# Designing a nanobody against a Runella PqqD family protein

The target is a PqqD family protein from Runella.

Target sequence: MDISPTQKFKLSSNQVSSSLDNETIILNHDAGVYYGLDEVGTLVWEQLQQNPATVEELTKVIVEEFDIDESTCENDIKALLKELMDEKLVEPVY

Starting nanobody, numbered sequentially along the chain: EVQLLESGGGLVQAGDSLRLSCAASGRTSDIYAMGWFRQAPGKEREFVAAIRIGSRLTYYADSVKGRFTISRDNAKNTVYLQMNSLKPEDTAIYYCAAQGEENRGSPPLESSYAYWGQGTQVTVSS

Here is the predicted structure of the unmutated complex.
């Protein structure tokens, strides 16, 4: 599934999360499984906690905090958002 | 084909920690997720933890909440399971498993894993 450059994403409401040591743990109330995010994923998650965002907006934030090639970062964020959408932790904003 | 080799199991006391390793070899570029399942005597094999390779999203069973951490070393195609605050009920054979390209099922779902290691015994005495 393609992600449009202008597509904004937001966190789903049916979850709770907690961050410690630049990592995040997420519980989906419906799934009975909980999820973990590394340092990069945590910053993505924290940005979405503040406001819906596009891949471009998230990439900009991540490359400022981490020494990651912008193209690689963008691809990693797309992969993460796709997985989070598949797990119903993130939703597109229309 | 993908081959998986577990190591790090052993006998420990309740409250101790262990770190399991699973090294993948063969066609490792085809791996979409790696994870751990365990089987205690007389019980069905159950999901423990997994990591999706591309997204680096990790998944954990409720029973290991806050005690176990899965991580991956991309350079070595190796995943680790850090097991802290071990309990006697964690006693089991721990199996490393991997999802291939053609089976992209949910990481907690056992039937989505095509490749399996031989298992490593973890025994936690009280």
């Amino acid at each position: 599934m393609d992600i449009s450059p202008t597509q904004k994403f937001k966190l789903s409401s049916n979850q709770v999360s907690s961050s410690l040591d630049n990592e995040t743990i997420i519980l989906n109330h419906d799934a009975g499984v909980y999820y973990g995010l590394d340092e990069v994923g945590t910053l993505v998650w924290e940005q979405l906690q503040q406001n819906p965002a596009t891949v471009e907006e998230l990439t900009k934030v991540i490359v400022e905090e981490f020494d990651i090639d912008e193209s690689t970062c963008e691809n990693d964020i797309k992969a993460l958002l796709k997985e989070l959408m598949d797990e119903k932790l993130v939703e597109p904003v229309y | 084909e993908v081959q998986l080799l577990e190591s790090g199991g052993g006998l420990v006391q309740a409250g101790d920690s262990l770190r399991l390793s699973c090294a993948a070899s063969g066609r490792t570029s085809d791996i979409y997720a790696m994870g751990w399942f365990r089987q205690a005597p007389g019980k069905e094999r159950e999901f423990v933890a997994a990591i999706r390779i591309g997204s680096r999203l990790t998944y954990y069973a409720d029973s290991v909440k806050g005690r176990f951490t899965i991580s991956r070393d991309n350079a070595k195609n190796t995943v680790y399971l850090q097991m802290n605050s071990l309990k006697p009920e964690d006693t089991a054979i721990y199996y490393c498993a991997a999802q291939g390209e053609e089976n992209r099922g949910s990481p907690p779902l056992e039937s989505s894993y095509a490749y399996w290691g031989q298992g490593t015994q973890v025994t936690v005495s009280s």

All structures and changes in binding described here are computed predictions, unconfirmed by measurement.

## CDR2 and the target's helices

Problem: What does the CDR2 mutation R56N do to the starting nanobody?

Solution: Predicted affinity decreases. Binder R56 forms salt bridges with target D38 and D76, whereas asparagine only grazes target G36 and D38. This acidic patch probably needs arginine's charge and reach.

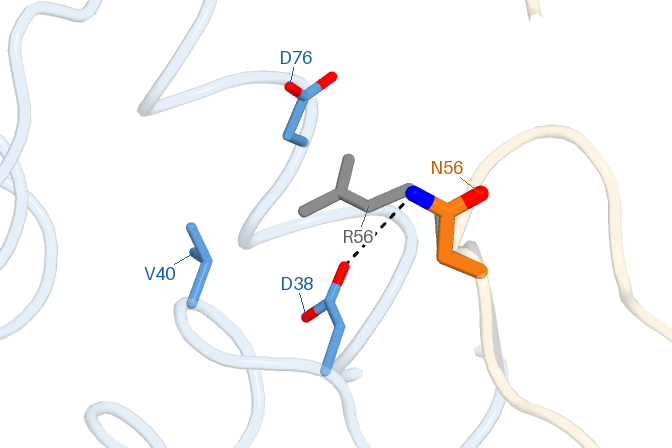
R56N, with the old side chain gray, the new one orange, and target D38, V40 and D76 blue. Each close-up shows one of several predicted models, with close polar atoms joined by dashes; the text follows the consensus of the predictions, so the two can differ.

Problem: How does L57Q, one residue along, fare?

Solution: Predicted affinity decreases sharply. Binder L57 rests against target Y35, L37, E83 and L84. The variant cannot be placed reliably, but a polar amide plausibly suits this largely hydrophobic patch poorly.

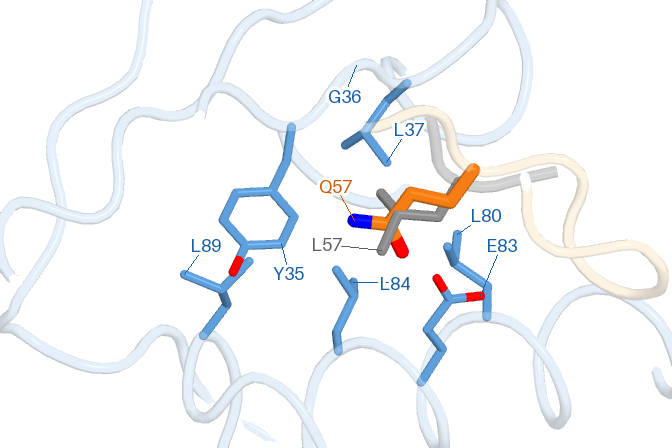
L57Q beside target Y35, L37, E83 and L84.

Problem: Suppose we combine G54R in CDR2 with P108V in CDR3. What follows?

Solution: Predicted affinity increases, and this variant becomes the parent sequence, on which later mutations are made. Glycine hardly reaches target A79, while arginine lies against A79 and D76 and forms a salt bridge with D76. Valine keeps proline's contact with target V33. Binder S55 trades packing for a hydrogen bond with target E83, and binder Y59 loses its hydrogen bonds to target E83 and E87. Neither mutation can be credited alone.

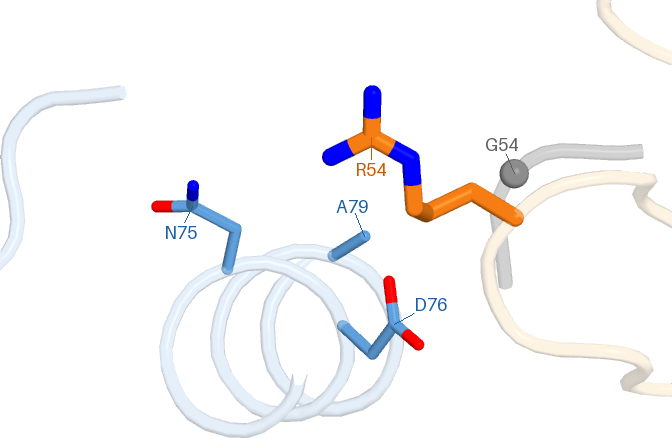
G54R with target N75, D76 and A79.

Problem: What comes of adding a methyl group through S55T?

Solution: Predicted affinity is about unchanged, so the parent sequence stays. Serine touches target L80 and hydrogen-bonds to E83; threonine touches A79, L80 and E83 but lacks the bond. The gain and loss may cancel.

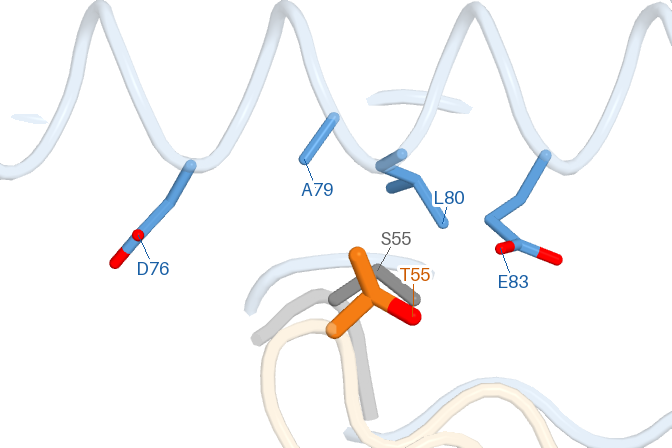
S55T near target A79, L80 and E83.

Problem: What happens with R54K, R56P and Y59W together?

Solution: There is a large decrease in predicted affinity, and no dependable model of the complex. In the parent sequence, both arginines pair with target aspartates, and binder Y59 lies against target V33, Y35 and E87. Proline removes a charge and constrains the backbone, lysine shortens the reach, and tryptophan adds bulk; any could contribute.

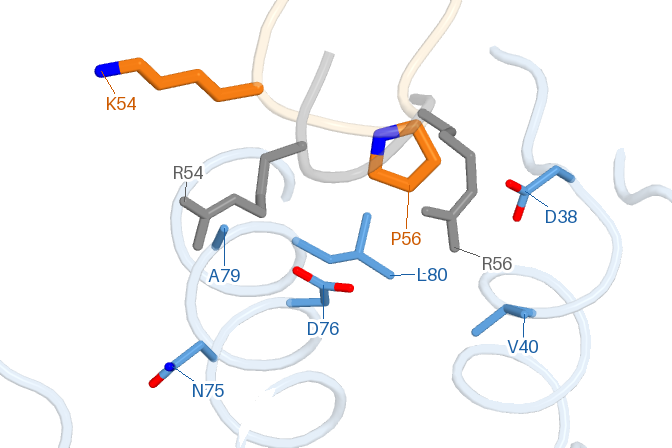
R56P and R54K with target D38, D76 and A79.

Problem: Binder R52 leans on target E83. What does R52S do?

Solution: Predicted affinity increases, giving a new parent sequence. Serine hydrogen-bonds to target E83, and binder Y59 regains its own bond there. Binder L57 shifts from target E83 to L80, while binder R54 loses its salt bridge. A small hydroxyl side chain may leave room for better hydrogen bonding around the glutamate.

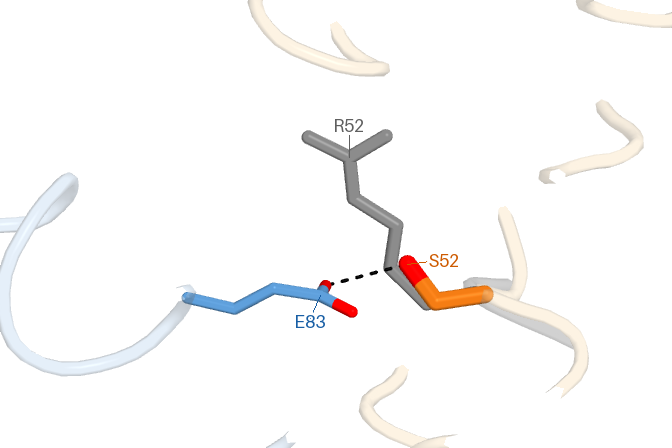
R52S beside target E83.

Problem: Where do S55R, R56K and L57V take us?

Solution: Predicted affinity decreases greatly. Binder R55 replaces a hydrogen bond to target E83 with a salt bridge, but binder K56 loses the bridge to target D38, and the shorter valine no longer reaches target L80 or L84. These losses probably outweigh the new ion pair, though the mutations' effects cannot be separated.

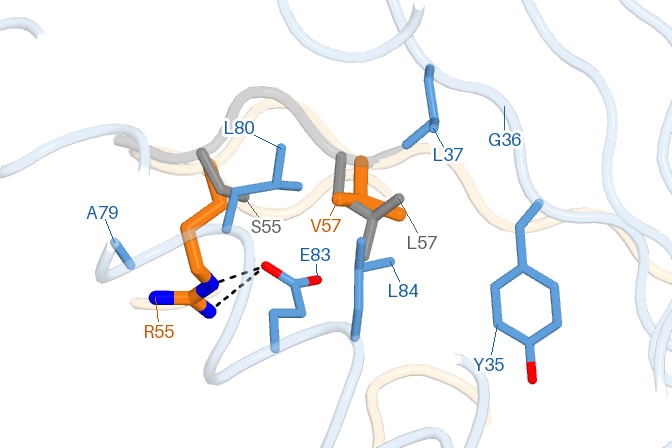
L57V and S55R among target L37, L80, E83 and L84.

Problem: What if R56G removes that side chain entirely?

Solution: The result is a decrease in predicted affinity. Glycine merely brushes target G36, giving up arginine's packing and salt bridge with target D38. Together with R56N, this suggests that the pairing with D38 matters.

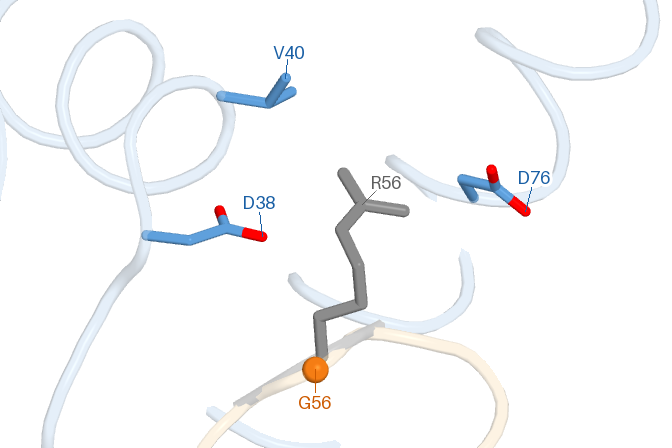
R56G with target D38, V40 and D76.

## CDR3 and the target's strand

Problem: How does a charge reversal in CDR3, R104D, play out?

Solution: Predicted affinity holds about level, and the parent sequence keeps R104. Neither side chain contacts the target steadily, which probably explains the indifference, although some contacts shift elsewhere.

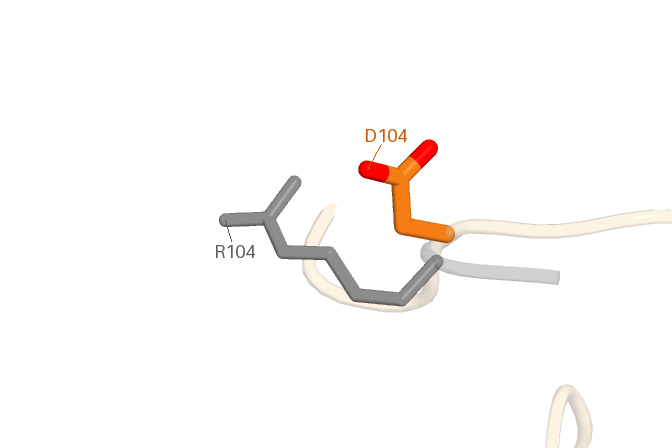
R104D, with no target residue close enough to draw.

Problem: What would you expect from S52Y with T58D?

Solution: Predicted affinity decreases steeply, and the variant has no trustworthy placement. In the parent sequence, S52 bonds to target E83, and binder T58 hydrogen-bonds to the backbone of target G36, in a strand. Tyrosine might crowd the glutamate, or aspartate might be repelled by the acidic surface.

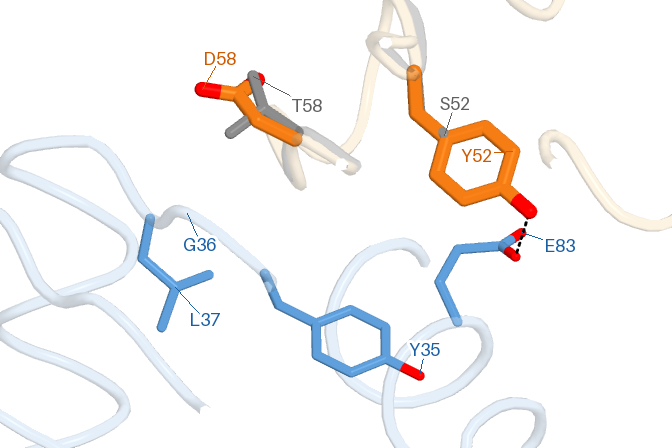
T58D and S52Y with target Y35, G36, L37 and E83.

Problem: And T58N on its own?

Solution: Predicted affinity decreases. Asparagine touches target G36 and preserves the bond between the backbones, but loses threonine's additional hydrogen bond to G36. Binder D62 also loses its bond to target Y34. Threonine's hydroxyl seems well placed for this strand.

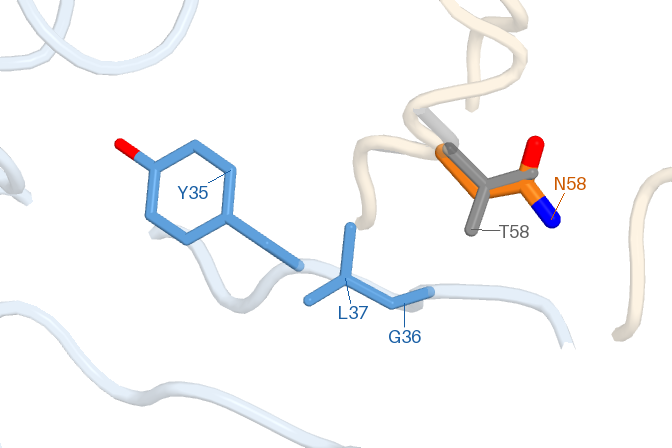
T58N beside target Y35, G36 and L37.

Problem: What is the effect of N103D in CDR3?

Solution: Predicted affinity scarcely moves, and the mutation is not kept. Neither residue has a lasting contact with the target. Binder R54 recovers its salt bridge with target D76, suggesting that this bridge alone is not decisive.

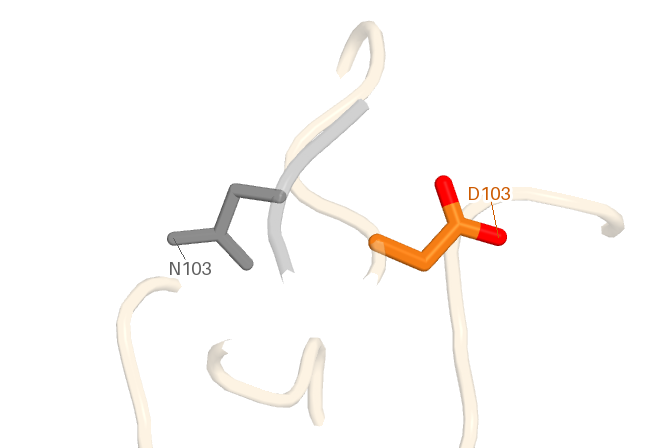
N103D, with no target residue near enough to show.

## Around target E83

Problem: How do S55T, L57I and G100L behave together?

Solution: Predicted affinity increases, and all three enter the parent sequence. Threonine retains serine's contacts, this time including the hydrogen bond, and adds packing against target E83. Isoleucine keeps target L37, L80 and L84 and also reaches E83. Binder position 100 makes no steady contact before or after.

Elsewhere, binder Y32 gains a hydrogen bond to target E83, and binder R54 and R104 gain salt bridges with target D76 and D86, respectively. The branched side chains may fit the helix more snugly, but S55T alone was neutral in an earlier parent sequence, so the credit belongs to the combination.

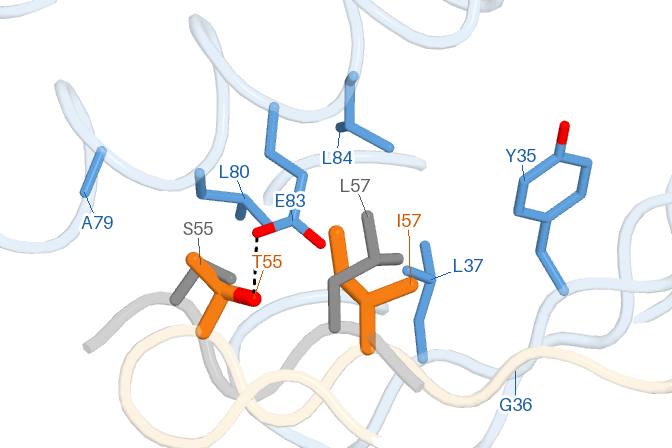
L57I and S55T among target L37, A79, L80, E83 and L84.

Problem: What do two lysines, S52K and R54K, do on this acidic surface?

Solution: A large decrease in predicted affinity follows. Binder K52 forms a salt bridge with target E87, but target E83 loses its hydrogen bonds from binder positions 32, 52 and 59. Binder K54 still touches target A79 but has no bridge to D76. Complementary charge apparently cannot replace these specific bonds.

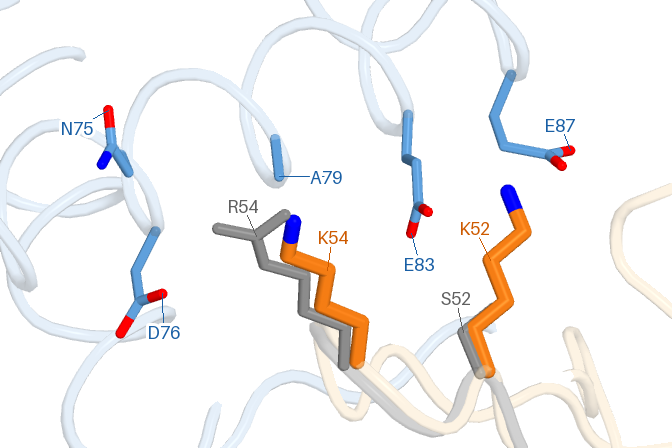
S52K and R54K with target D76, A79, E83 and E87.

Problem: What about exchanging two tyrosines through Y32E and Y59K?

Solution: For this pair, predicted affinity decreases. In CDR1, glutamate loses tyrosine's bond to target E83. Binder K59 forms salt bridges with target E83 and E87 but loses contact with V33. Binder R104 also gives up target D86 and sits near the like-charged target K82. The new bridges seem insufficient to cover these costs.

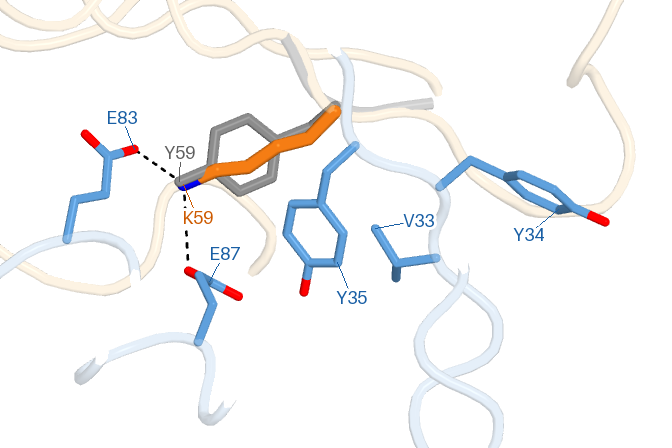
Y59K near target V33, Y35, E83 and E87.

Problem: How does a variant with Y32D and I57W compare?

Solution: Its predicted affinity decreases sharply. No reliable structure is available to show why. Tryptophan may be too large for isoleucine's place among the target leucines, and aspartate may repel target E83 where tyrosine donated a hydrogen bond.

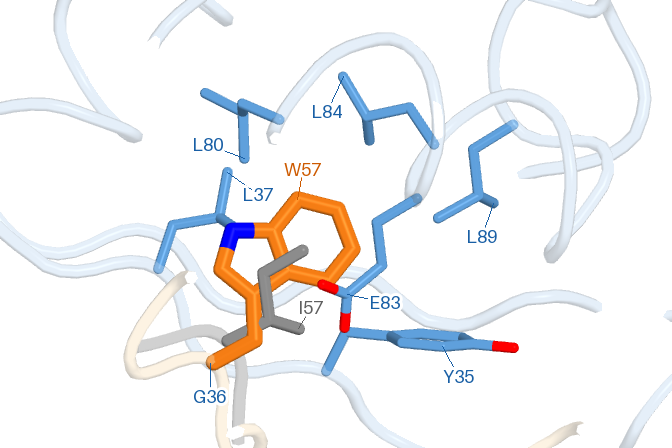
I57W among target L37, L80, E83 and L84.

## The whole interface

The best design carries R52S, G54R, S55T, L57I, G100L and P108V. Its predicted affinity shows a large increase over the start, and its interface is modelled with confidence.

Final sequence: EVQLLESGGGLVQAGDSLRLSCAASGRTSDIYAMGWFRQAPGKEREFVAAISIRTRITYYADSVKGRFTISRDNAKNTVYLQMNSLKPEDTAIYYCAAQLEENRGSPVLESSYAYWGQGTQVTVSS

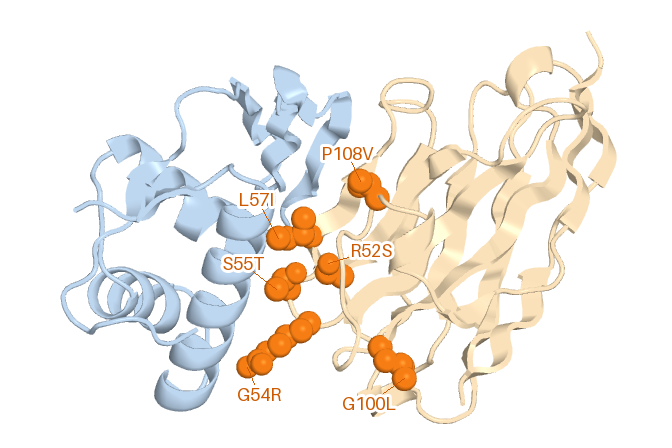
The final complex, with the target pale blue, the binder pale orange, and side chains that differ from the start as orange spheres.

The predictions favor an interface carried by CDR2. They prefer arginine at binder position 56, facing target D38; leucine or isoleucine at 57, against target L37, L80 and L84; and threonine at 58, bonding to the backbone of target G36. Framework Y60 extends that backbone pairing to target Y34.

Around target E83, they favor hydroxyl groups, supplied by binder Y32, S52, T55 and Y59, although only S52 shows a benefit in isolation. Binder R54, by target D76 and A79, and binder V108, on target V33, are supported as a pair. CDR3 positions 103 and 104 each tolerated aspartate when tested, before R104 gained its salt bridge.

The predictions disfavor asparagine or glycine at 56, glutamine at 57 and asparagine at 58. With less certainty, because the evidence comes from combined mutations, they also argue against valine or tryptophan at 57 and against replacing the hydroxyl residues around target E83 with charged or bulkier ones.